Changing a nanobody against a ubiquinol-cytochrome C chaperone family protein

The target is a protein of the ubiquinol-cytochrome C chaperone family from Chthonobacter, and the sequence used may be a single domain of it. The site is a mostly helical surface that mixes acidic, basic and nonpolar side chains. The binder is a nanobody of 117 residues.

Target sequence: MILNLFGKRGPDPVADLYVAITAEARRPDYFARMGVPDTVEGRFELLMLMTGLVLARLNGAGGPHQDEARRLSEAFFDDMDRTLREIGVGDPSMPKKMKKIAGAFFGRTGAYQQALGSADQAALERALRRNIYEGTGDEAFEMIRSGGSAPPVSADDVAALSVHVRRIAAALSATPAEAIVAGPFAFPAPDLPSTDQTP

Starting binder sequence: QVQLQESGGGLVQPGGSLRLSCAASGSISSVNFVGWYRQAPGKQREPVAISYSERIIDYAEPVKGRFTISRDNAQNKVYLQMNSLKPEDTAVYYCWLEFFIGVRESWGQGTQVTVSS

Structure prediction before any mutation:
């Protein structure tokens, strides 16, 4: 059947957009083929990256989309609050930890946007390498940081993620903000070598 | 800690249908993701269907259009309707829940599905 011209959206389109972002952040390609550490911290850093890309796009669109950006960040912080409570963070500690997480989230989002707009093409790779692959030792995330060792960082992996992040940013820029929220936005597939199916 | 138990597997001829059921020992209304994975002999476990919400569902390409995931939060059950079954669908099927983007997972024991003439 051909897609209905006025296909109905769910009751809260910003909530659906956030769910789509969380689904993207869990795609195996990031971990298995681009070397993002498959740890709680690495998954969280990737989620912040993806959420931040969409947030910045909606803020840049202005008007009613700034409210959508605010609601998107609220969905992220509500998810983090619930996560911290589940892993045992108590009420007395929660406000301070959430303040640190908000600082880290907006700080990372700003850094990635500055790198994306920079004439220095390597700036994005350096930001990704630091935040995603090496880990910053950021105190905001001590409660979710795993104690395990990460694989050695590969320059090819960082470059592959950098290329893909630029593809996502370009796709966001090319998509009307209304469609980013209403769709919700469909992240482009990574442009990686195909898996050989004859082994 | 939520425990999962699958049922509904069995032997079926090509073109047939099965409905897998997964009973959870506790509430599933607040979990982030529910899904089904499968593992064929000699292969790695792979995702089959993942429900990120009632509206956002991802199916593996080989099963799109043939399999349907659903859940019943009131009864704490997850289902996988499998139609037009093929021999390559033969595997142990596992029910899976995820809380908080990978922080906590629950897996079922698995149920065997065999598609053979």
């Amino acid at each position: 059947m051909i897609l209905n011209l006025f296909g109905k959206r769910g009751p809260d389109p910003v909530a659906d957009l956030y769910v789509a972002i969380t689904a993207e952040a869990r795609r195996p390609d990031y971990f298995a083929r681009m070397g993002v550490p498959d740890t709680v911290e690495g998954r969280f850093e990737l989620l912040m990256l993806m959420t931040g890309l969409v947030l910045a796009r909606l803020n840049g669109a202005g008007g009613p989309h700034q409210d959508e950006a605010r609601r998107l960040s609220e969905a992220f912080f509500d998810d983090m609050d619930r996560t911290l409570r589940e892993i045992g963070v108590g009420d007395p500690s929660m406000p301070k930890k959430m303040k640190k997480i908000a600082g880290a989230f907006f700080g990372r989002t700003g850094a990635y946007q500055q790198a994306l707009g920079s004439a220095d093409q390597a700036a994005l790779e350096r930001a990704l390498r630091r935040n995603i692959y090496e880990g910053t030792g950021d105190e905001a995330f001590e409660m979710i940081r795993s104690g395990g060792s990460a694989p050695p960082v590969s320059a090819d992996d960082v470059a592959a993620l950098s290329v893909h992040v630029r593809r996502i940013a370009a796709a966001l820029s090319a998509t009307p903000a209304e469609a980013i929220v209403a769709g919700p936005f469909a992240f482009p597939a990574p442009d990686l070598p195909s898996t050989d199916q004859t082994p | 800690q939520v425990q999962l138990q699958e049922s509904g597997g069995g032997l079926v001829q090509p073109g047939g249908s099965l409905r897998l059921s997964c009973a959870a020992s506790g509430s599933i209304s607040s979990v982030n993701f529910v899904g089904w994975y499968r593992q064929a002999p000699g292969k790695q476990r792979e995702p089959v269907a993942i429900s990120y919400s009632e509206r956002i569902i991802d199916y593996a390409e080989p099963v799109k259009g043939r399999f349907t995931i659903s859940r019943d939060n009131a009864q704490n059950k997850v289902y996988l309707q499998m139609n037009s079954l093929k021999p390559e669908d033969t595997a142990v099927y596992y029910c899976w829940l995820e809380f908080f983007i990978g922080v906590r997972e629950s897996w079922g024991q698995g149920t065997q599905v065999t598609v053979s003439s």

Residues are numbered sequentially along each chain, without an antibody numbering scheme. All structures here are computed rather than measured, as is every verdict on whether binding rises or falls.

In the starting model, the binder's CDR1 loop lies by target R82, CDR2 lies along target D16, V19, A20 and A23, and CDR3 reaches target R26, T83, E86 and I87. This design is the first lead. Each trial changes the current lead and is compared with it.

Trial 1 changes S to V at position 30 and F to Y at position 100. The backbone of S30 hydrogen-bonds to target R82, and F100 rests against target T83. Predicted affinity for this variant goes down. It has no reliable placement on the target, and the loss cannot be divided between the branched valine and the added hydroxyl.

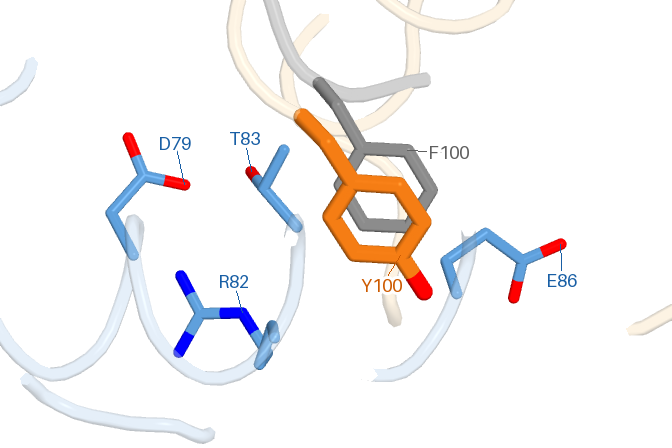
F to Y at position 100 near target D79, R82, T83 and E86, with the old side chain gray, the new one orange and target residues blue. Dashes in these pictures mark polar contacts in a single prediction; the discussion ignores those that don't recur across predictions.

Trial 2 changes N to D at position 32, in CDR1, where N32 only grazes target D79 and R82. The computed consequence for complex formation is a large loss, with no dependable pose. Aspartate is nearly the same shape as asparagine, so charge is the likely cause: it brings a carboxylate close to that of target D79.

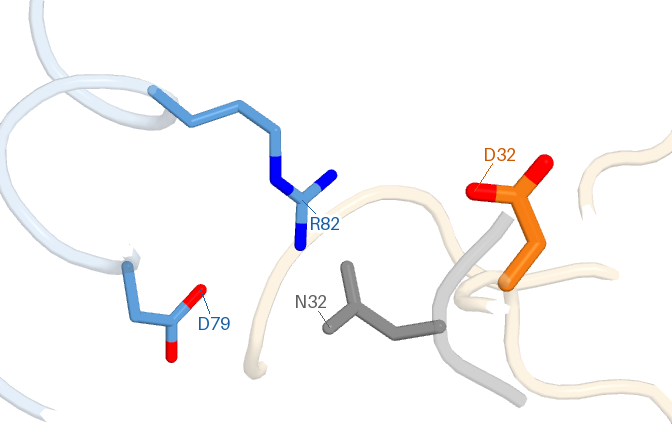
N to D at position 32, with the variant overlaid on the lead's pose, near target D79 and R82.

Trial 3 changes F to Q at position 33 and S to F at position 53. F33 lightly brushes target T22 and R26, while S53 sits against target V19. Together, the changes greatly decrease the binder's predicted affinity, and its position becomes uncertain. Removing one ring may cost nonpolar contact and adding the other may cause crowding, but this trial cannot separate them.

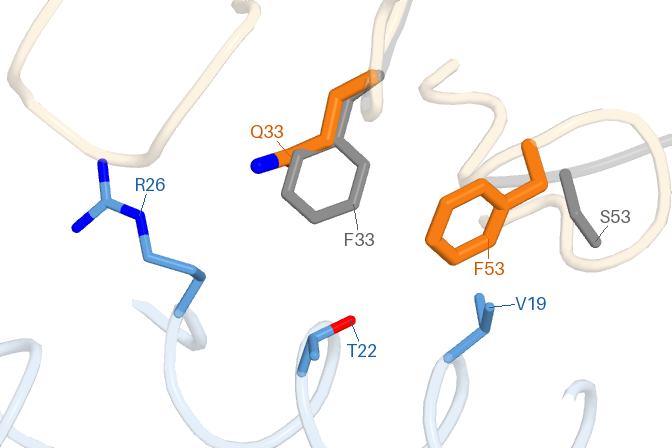
F to Q at position 33 and S to F at position 53, overlaid on the lead's pose, near target V19, T22 and R26.

Trial 4 changes R to K at position 55, in CDR2. R55 lies against target P11 and forms a salt bridge with target D16. What follows for modelled binding is impairment, and no convincing complex emerges. Lysine keeps the charge, so the difference may lie in arginine's longer reach and its broad, flat guanidinium group.

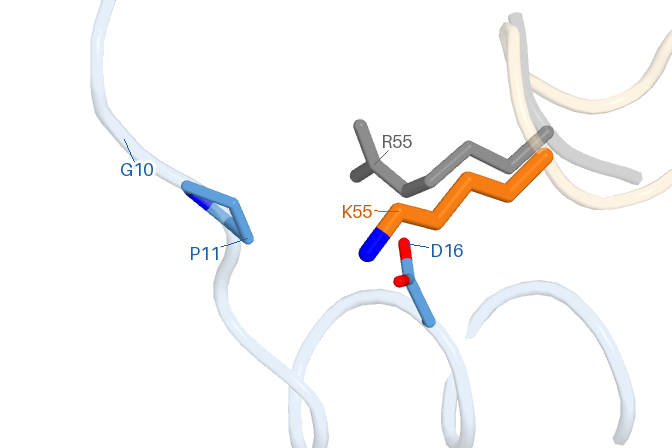
R to K at position 55, near target G10, P11 and D16.

Trial 5 changes F to N at position 33 alone, replacing the ring that skims target T22 and R26. With this change, the complex is expected to be less stable. The model does not settle on a pose. Such faint contacts explain little, though the ring may also support the binder's own loops.

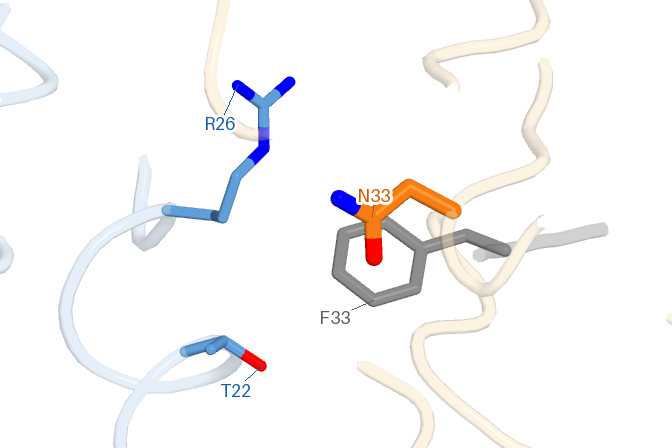
F to N at position 33, near target T22 and R26.

Trial 6 changes Y to F at position 52 and R to K at position 104. Y52 covers target A23. R104 lies along target E86, pairing with its charge and hydrogen-bonding to its backbone. The pair appears highly detrimental to predicted binding and leaves the pose unresolved. Both changes look conservative, but each reduces hydrogen-bonding capacity, and either could be responsible.

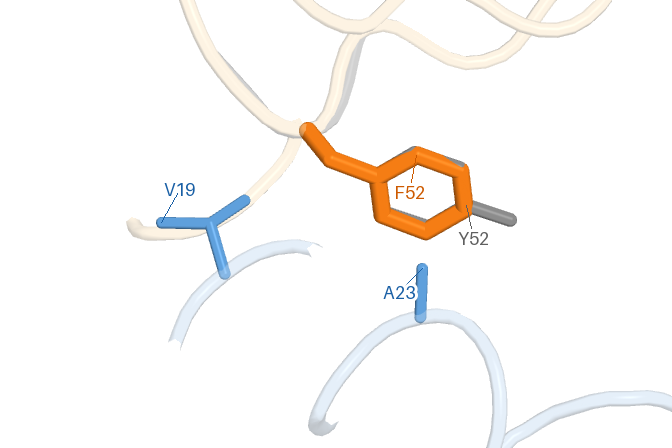
Y to F at position 52, overlaid on the lead's pose, near target V19 and A23.

Trial 7 changes G to R at position 102, a CDR3 residue in marginal contact with target V40 and R43. Predicted affinity goes down sharply, and no trustworthy arrangement is found. A long cation beside target R43 may be both crowded and repelled, and the loop may need a backbone shape that glycine adopts easily.

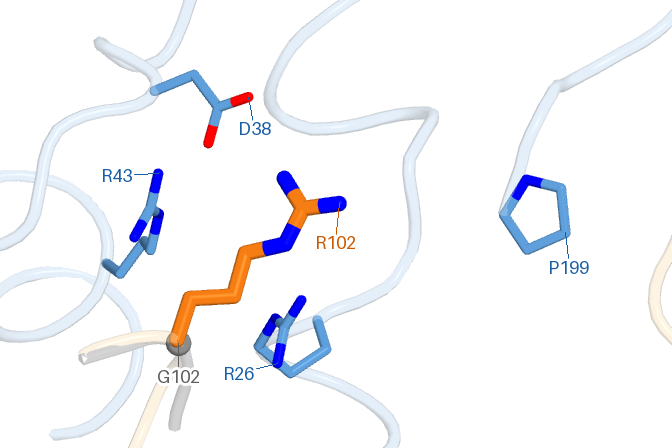
G to R at position 102, near target R26, D38, R43 and P199.

Trial 8 changes I to V at position 101, where the isoleucine leans on target R26. For complex formation, the computed result is a gain. V101 fits against target R43 and F44, and its backbone hydrogen-bonds to R43. The shorter side chain probably lets the loop settle differently, which need not mean that space here is scarce. This variant becomes the current lead.

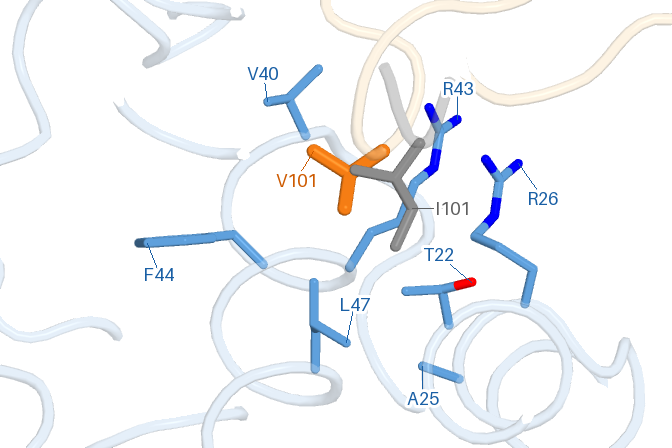
I to V at position 101, near target T22, A25, R26, V40, R43, F44 and L47.

Trial 9 changes F to Y at position 33, whose ring now rests on target T22. This change strongly decreases the binder's predicted affinity, and the pose is no longer well defined. The added hydroxyl may lack room or a partner. Since asparagine also fares worse, the position seems to prefer a wholly nonpolar side chain.

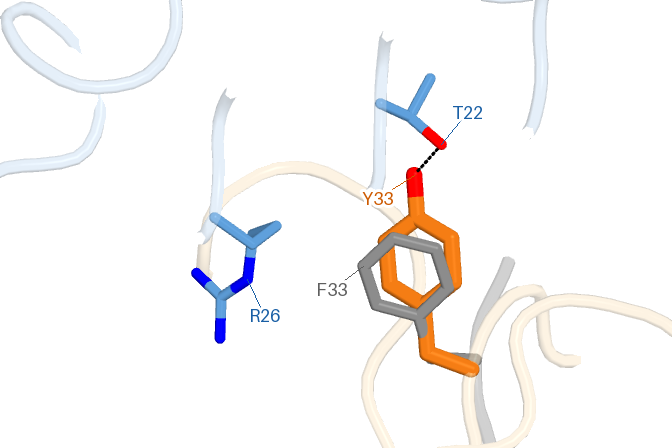
F to Y at position 33, near target T22 and R26.

Trial 10 changes Y to G at position 52, removing the side chain that lies over target A23. Severe impairment of binding is predicted, without a credible pose. A ring can shield the small nonpolar surface of an alanine, whereas glycine probably leaves a gap and loosens CDR2.

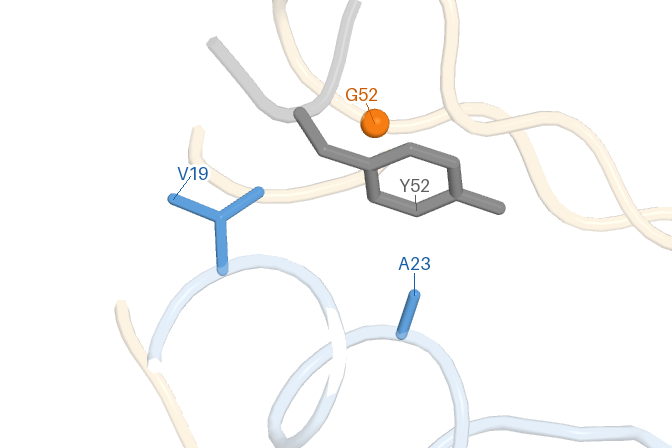
Y to G at position 52, near target V19 and A23.

Trial 11 changes N to R at position 32 and F to R at position 100. In the current lead, N32 hydrogen-bonds to target D79, and F100 nestles among target F44, L47, D79, M80 and T83. With both arginines, the complex is expected to be far more stable. Each forms a salt bridge with target D79, and R100 also runs along target R82, T83 and E86, despite sharing the charge of R82.

The binder shifts as well. Its F33 gains target A23 and R26, and its framework residue P47 meets target P28, while its R55 leaves target P11 and its I56 leaves target D16 and V19. Charge pairing at D79 is a plausible source of the gain, though neither arginine can be credited alone. Both are carried forward, with V101, in the current lead.

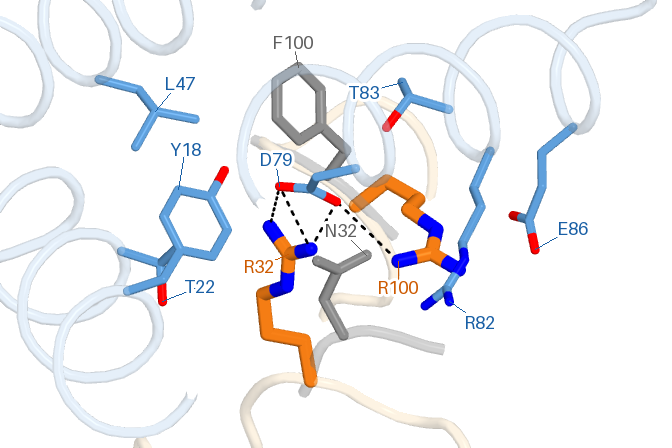
N to R at position 32 and F to R at position 100, near target Y18, T22, L47, D79, R82, T83 and E86.

Trial 12 changes R to K at position 32 and I to P at position 50. R32 pairs with target D79, and I50 contacts target P28. The combination appears very damaging to modelled binding, and the binder cannot be placed with confidence. Lysine may reach D79 less well, or proline may distort the strand entering CDR2, so lysine's own effect remains unknown.

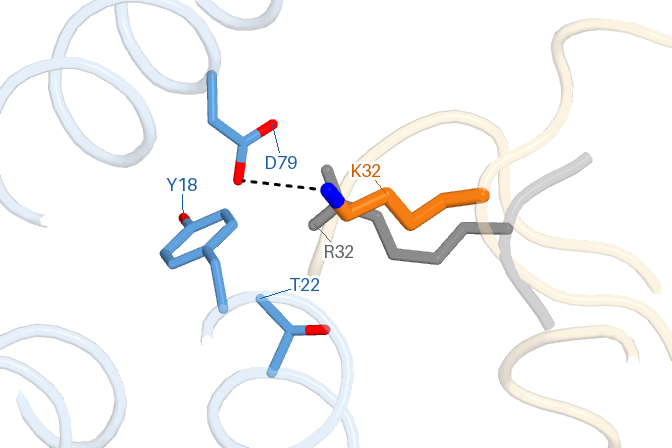
R to K at position 32, near target Y18, T22 and D79.

Trial 13 changes R to T at position 100, where the arginine bridges to target D79 and stretches past target R82, T83 and E86. Predicted affinity falls steeply, with no stable placement. Threonine is short and neutral, so it probably supplies neither the ion pair nor the extended packing. This single change shows that the current lead depends on R100.

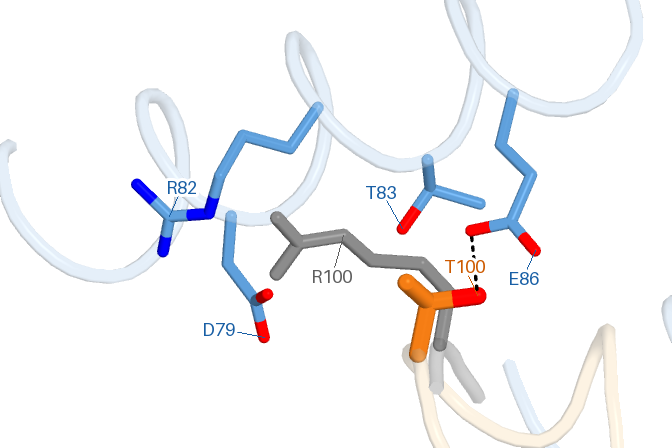
R to T at position 100, near target D79, R82, T83 and E86.

Trial 14 changes D to A at position 58 and V to P at position 103. D58 forms a salt bridge with target R27, and V103 lies against target T83 and I87. The computed effect on complex formation is a large loss. The binder moves: A58 touches target L5, and P103 has no consistent partner. Binder P47, Y52 and S53 pick up target L3, L5 and V19, respectively, while the contacts of binder P47 and I50 with target P28, and of I56 with target A20, disappear. The new contacts apparently fail to compensate, though the two changes cannot be weighed separately.

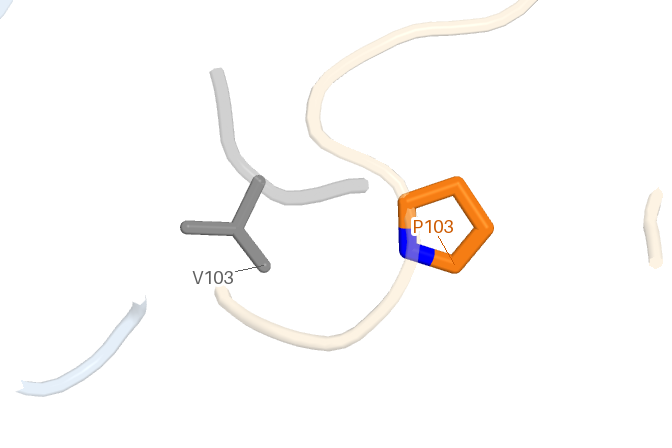
V to P at position 103, with the old binder overlaid on the new pose and no target residue close enough to draw.

Trial 15 changes I to A at position 50, shortening the side chain that meets target P28. The change markedly decreases the binder's predicted affinity, and its orientation is left in doubt. A methyl group is probably too short to reach the proline ring, and may leave a cavity in the binder's own surface.

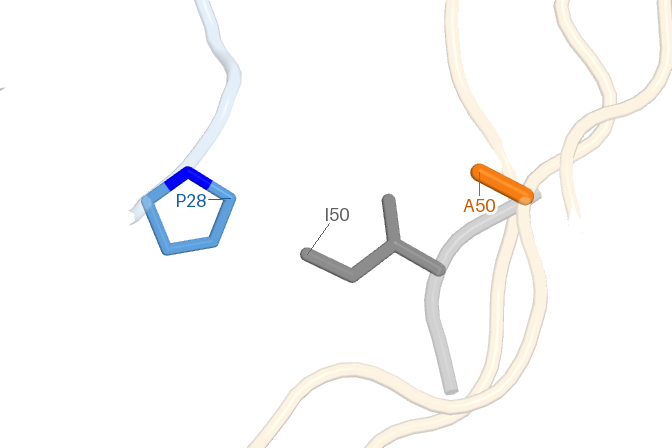
I to A at position 50, near target P28.

Trial 16 changes I to D at position 50, again at the contact with target P28. What follows in the model is heavy impairment of binding, with no clear pose. A carboxylate is a poor partner for a nonpolar ring. Taken with the alanine result, this suggests that the position needs hydrophobic bulk, and that the proline could have sufficed for the loss in trial 12.

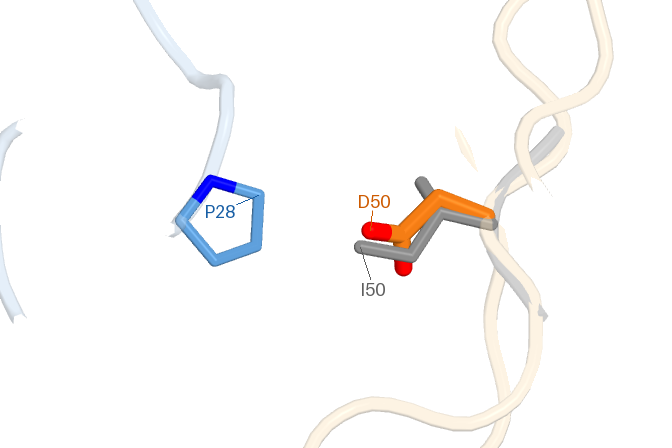
I to D at position 50, overlaid on the lead's pose, near target P28.

Trial 17 changes R to Y at position 100 and V to I at position 103. R100 pairs with target D79 and lines R82, T83 and E86, while V103 touches target T83 and I87. The resulting complex is expected to be much less stable, and its geometry is uncertain. Losing the positive charge would agree with the threonine result, but the larger isoleucine may contribute too.

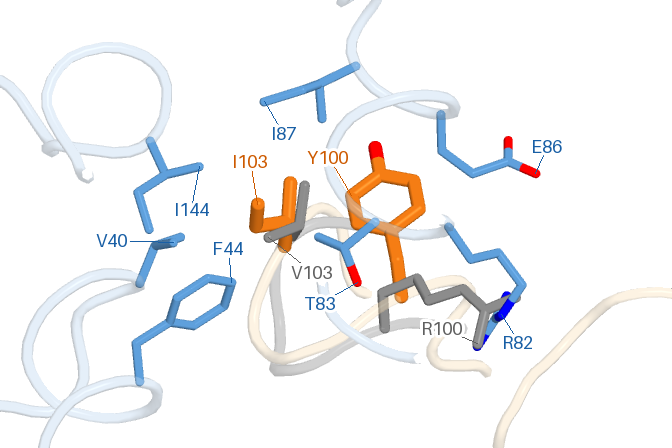
R to Y at position 100 and V to I at position 103, near target V40, F44, R82, T83, E86, I87 and I144.

Trial 18 changes V to Y at position 101, where the valine now contacts target R43, F44 and L47. The change appears beneficial to predicted binding. Y101 keeps those partners, extends to target T22, A25 and R26, and hydrogen-bonds to the backbone of target A25 and R43. The ring seems to fill a pocket between helices that valine only partly occupies. Valine's earlier advantage over isoleucine may therefore reflect shape or loop placement more than size. This variant becomes the current lead.

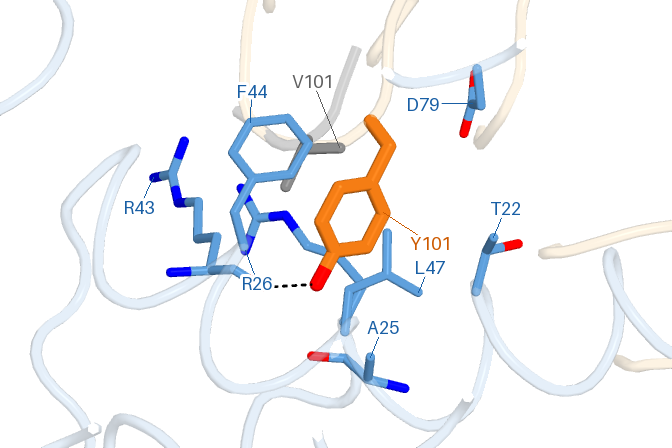
V to Y at position 101, near target T22, A25, R26, R43, F44, L47 and D79.

The design from trial 18 is the best overall, with a confidently modelled interface and far better predicted binding than the start. It differs from the start by N to R at position 32, F to R at position 100 and I to Y at position 101.

Final binder sequence: QVQLQESGGGLVQPGGSLRLSCAASGSISSVRFVGWYRQAPGKQREPVAISYSERIIDYAEPVKGRFTISRDNAQNKVYLQMNSLKPEDTAVYYCWLEFRYGVRESWGQGTQVTVSS

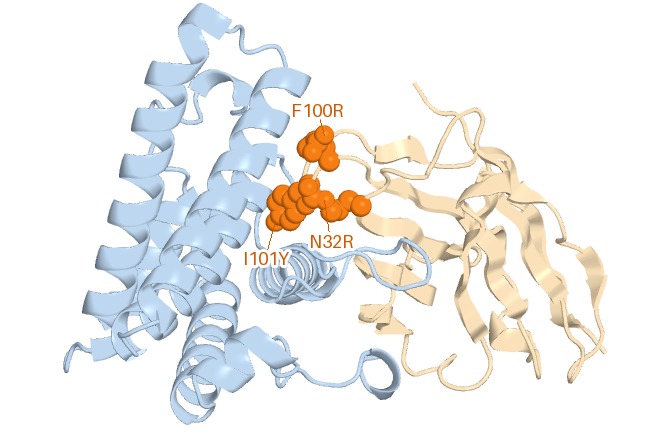
The whole final complex, with the target pale blue, the binder pale orange and the side chains that differ from the start as orange spheres.

The predictions favor a binder that meets the target's acidic residues with long, positive side chains. Binder R32 and R100 pair with target D79, and R100 and R104 with target E86. Opposite the target's arginines, binder D58 pairs with R27, E98 with R26, and E105 with R26 and R43, although none of these acids is tested alone.

The models also favor close packing: a tyrosine at binder position 101 in the pocket beside target A25, R43, F44 and L47, phenylalanine at 33 over target T22 and A23, an aromatic ring at 52 over target A23, and a bulky nonpolar residue at 50 against target P28. Glycine is preferred to arginine at 102, where the backbone hydrogen-bonds to target R43, and valine at 103 sits against target V40, T83 and I87.

The predictions argue against a negative charge at binder position 32, polar groups at 33, a small or acidic residue at 50, removal of the side chain at 52, and loss of the arginine at 100 once it pairs with target D79. Even swaps that look conservative, such as lysine for arginine or tyrosine for phenylalanine, can lower predicted binding at this site.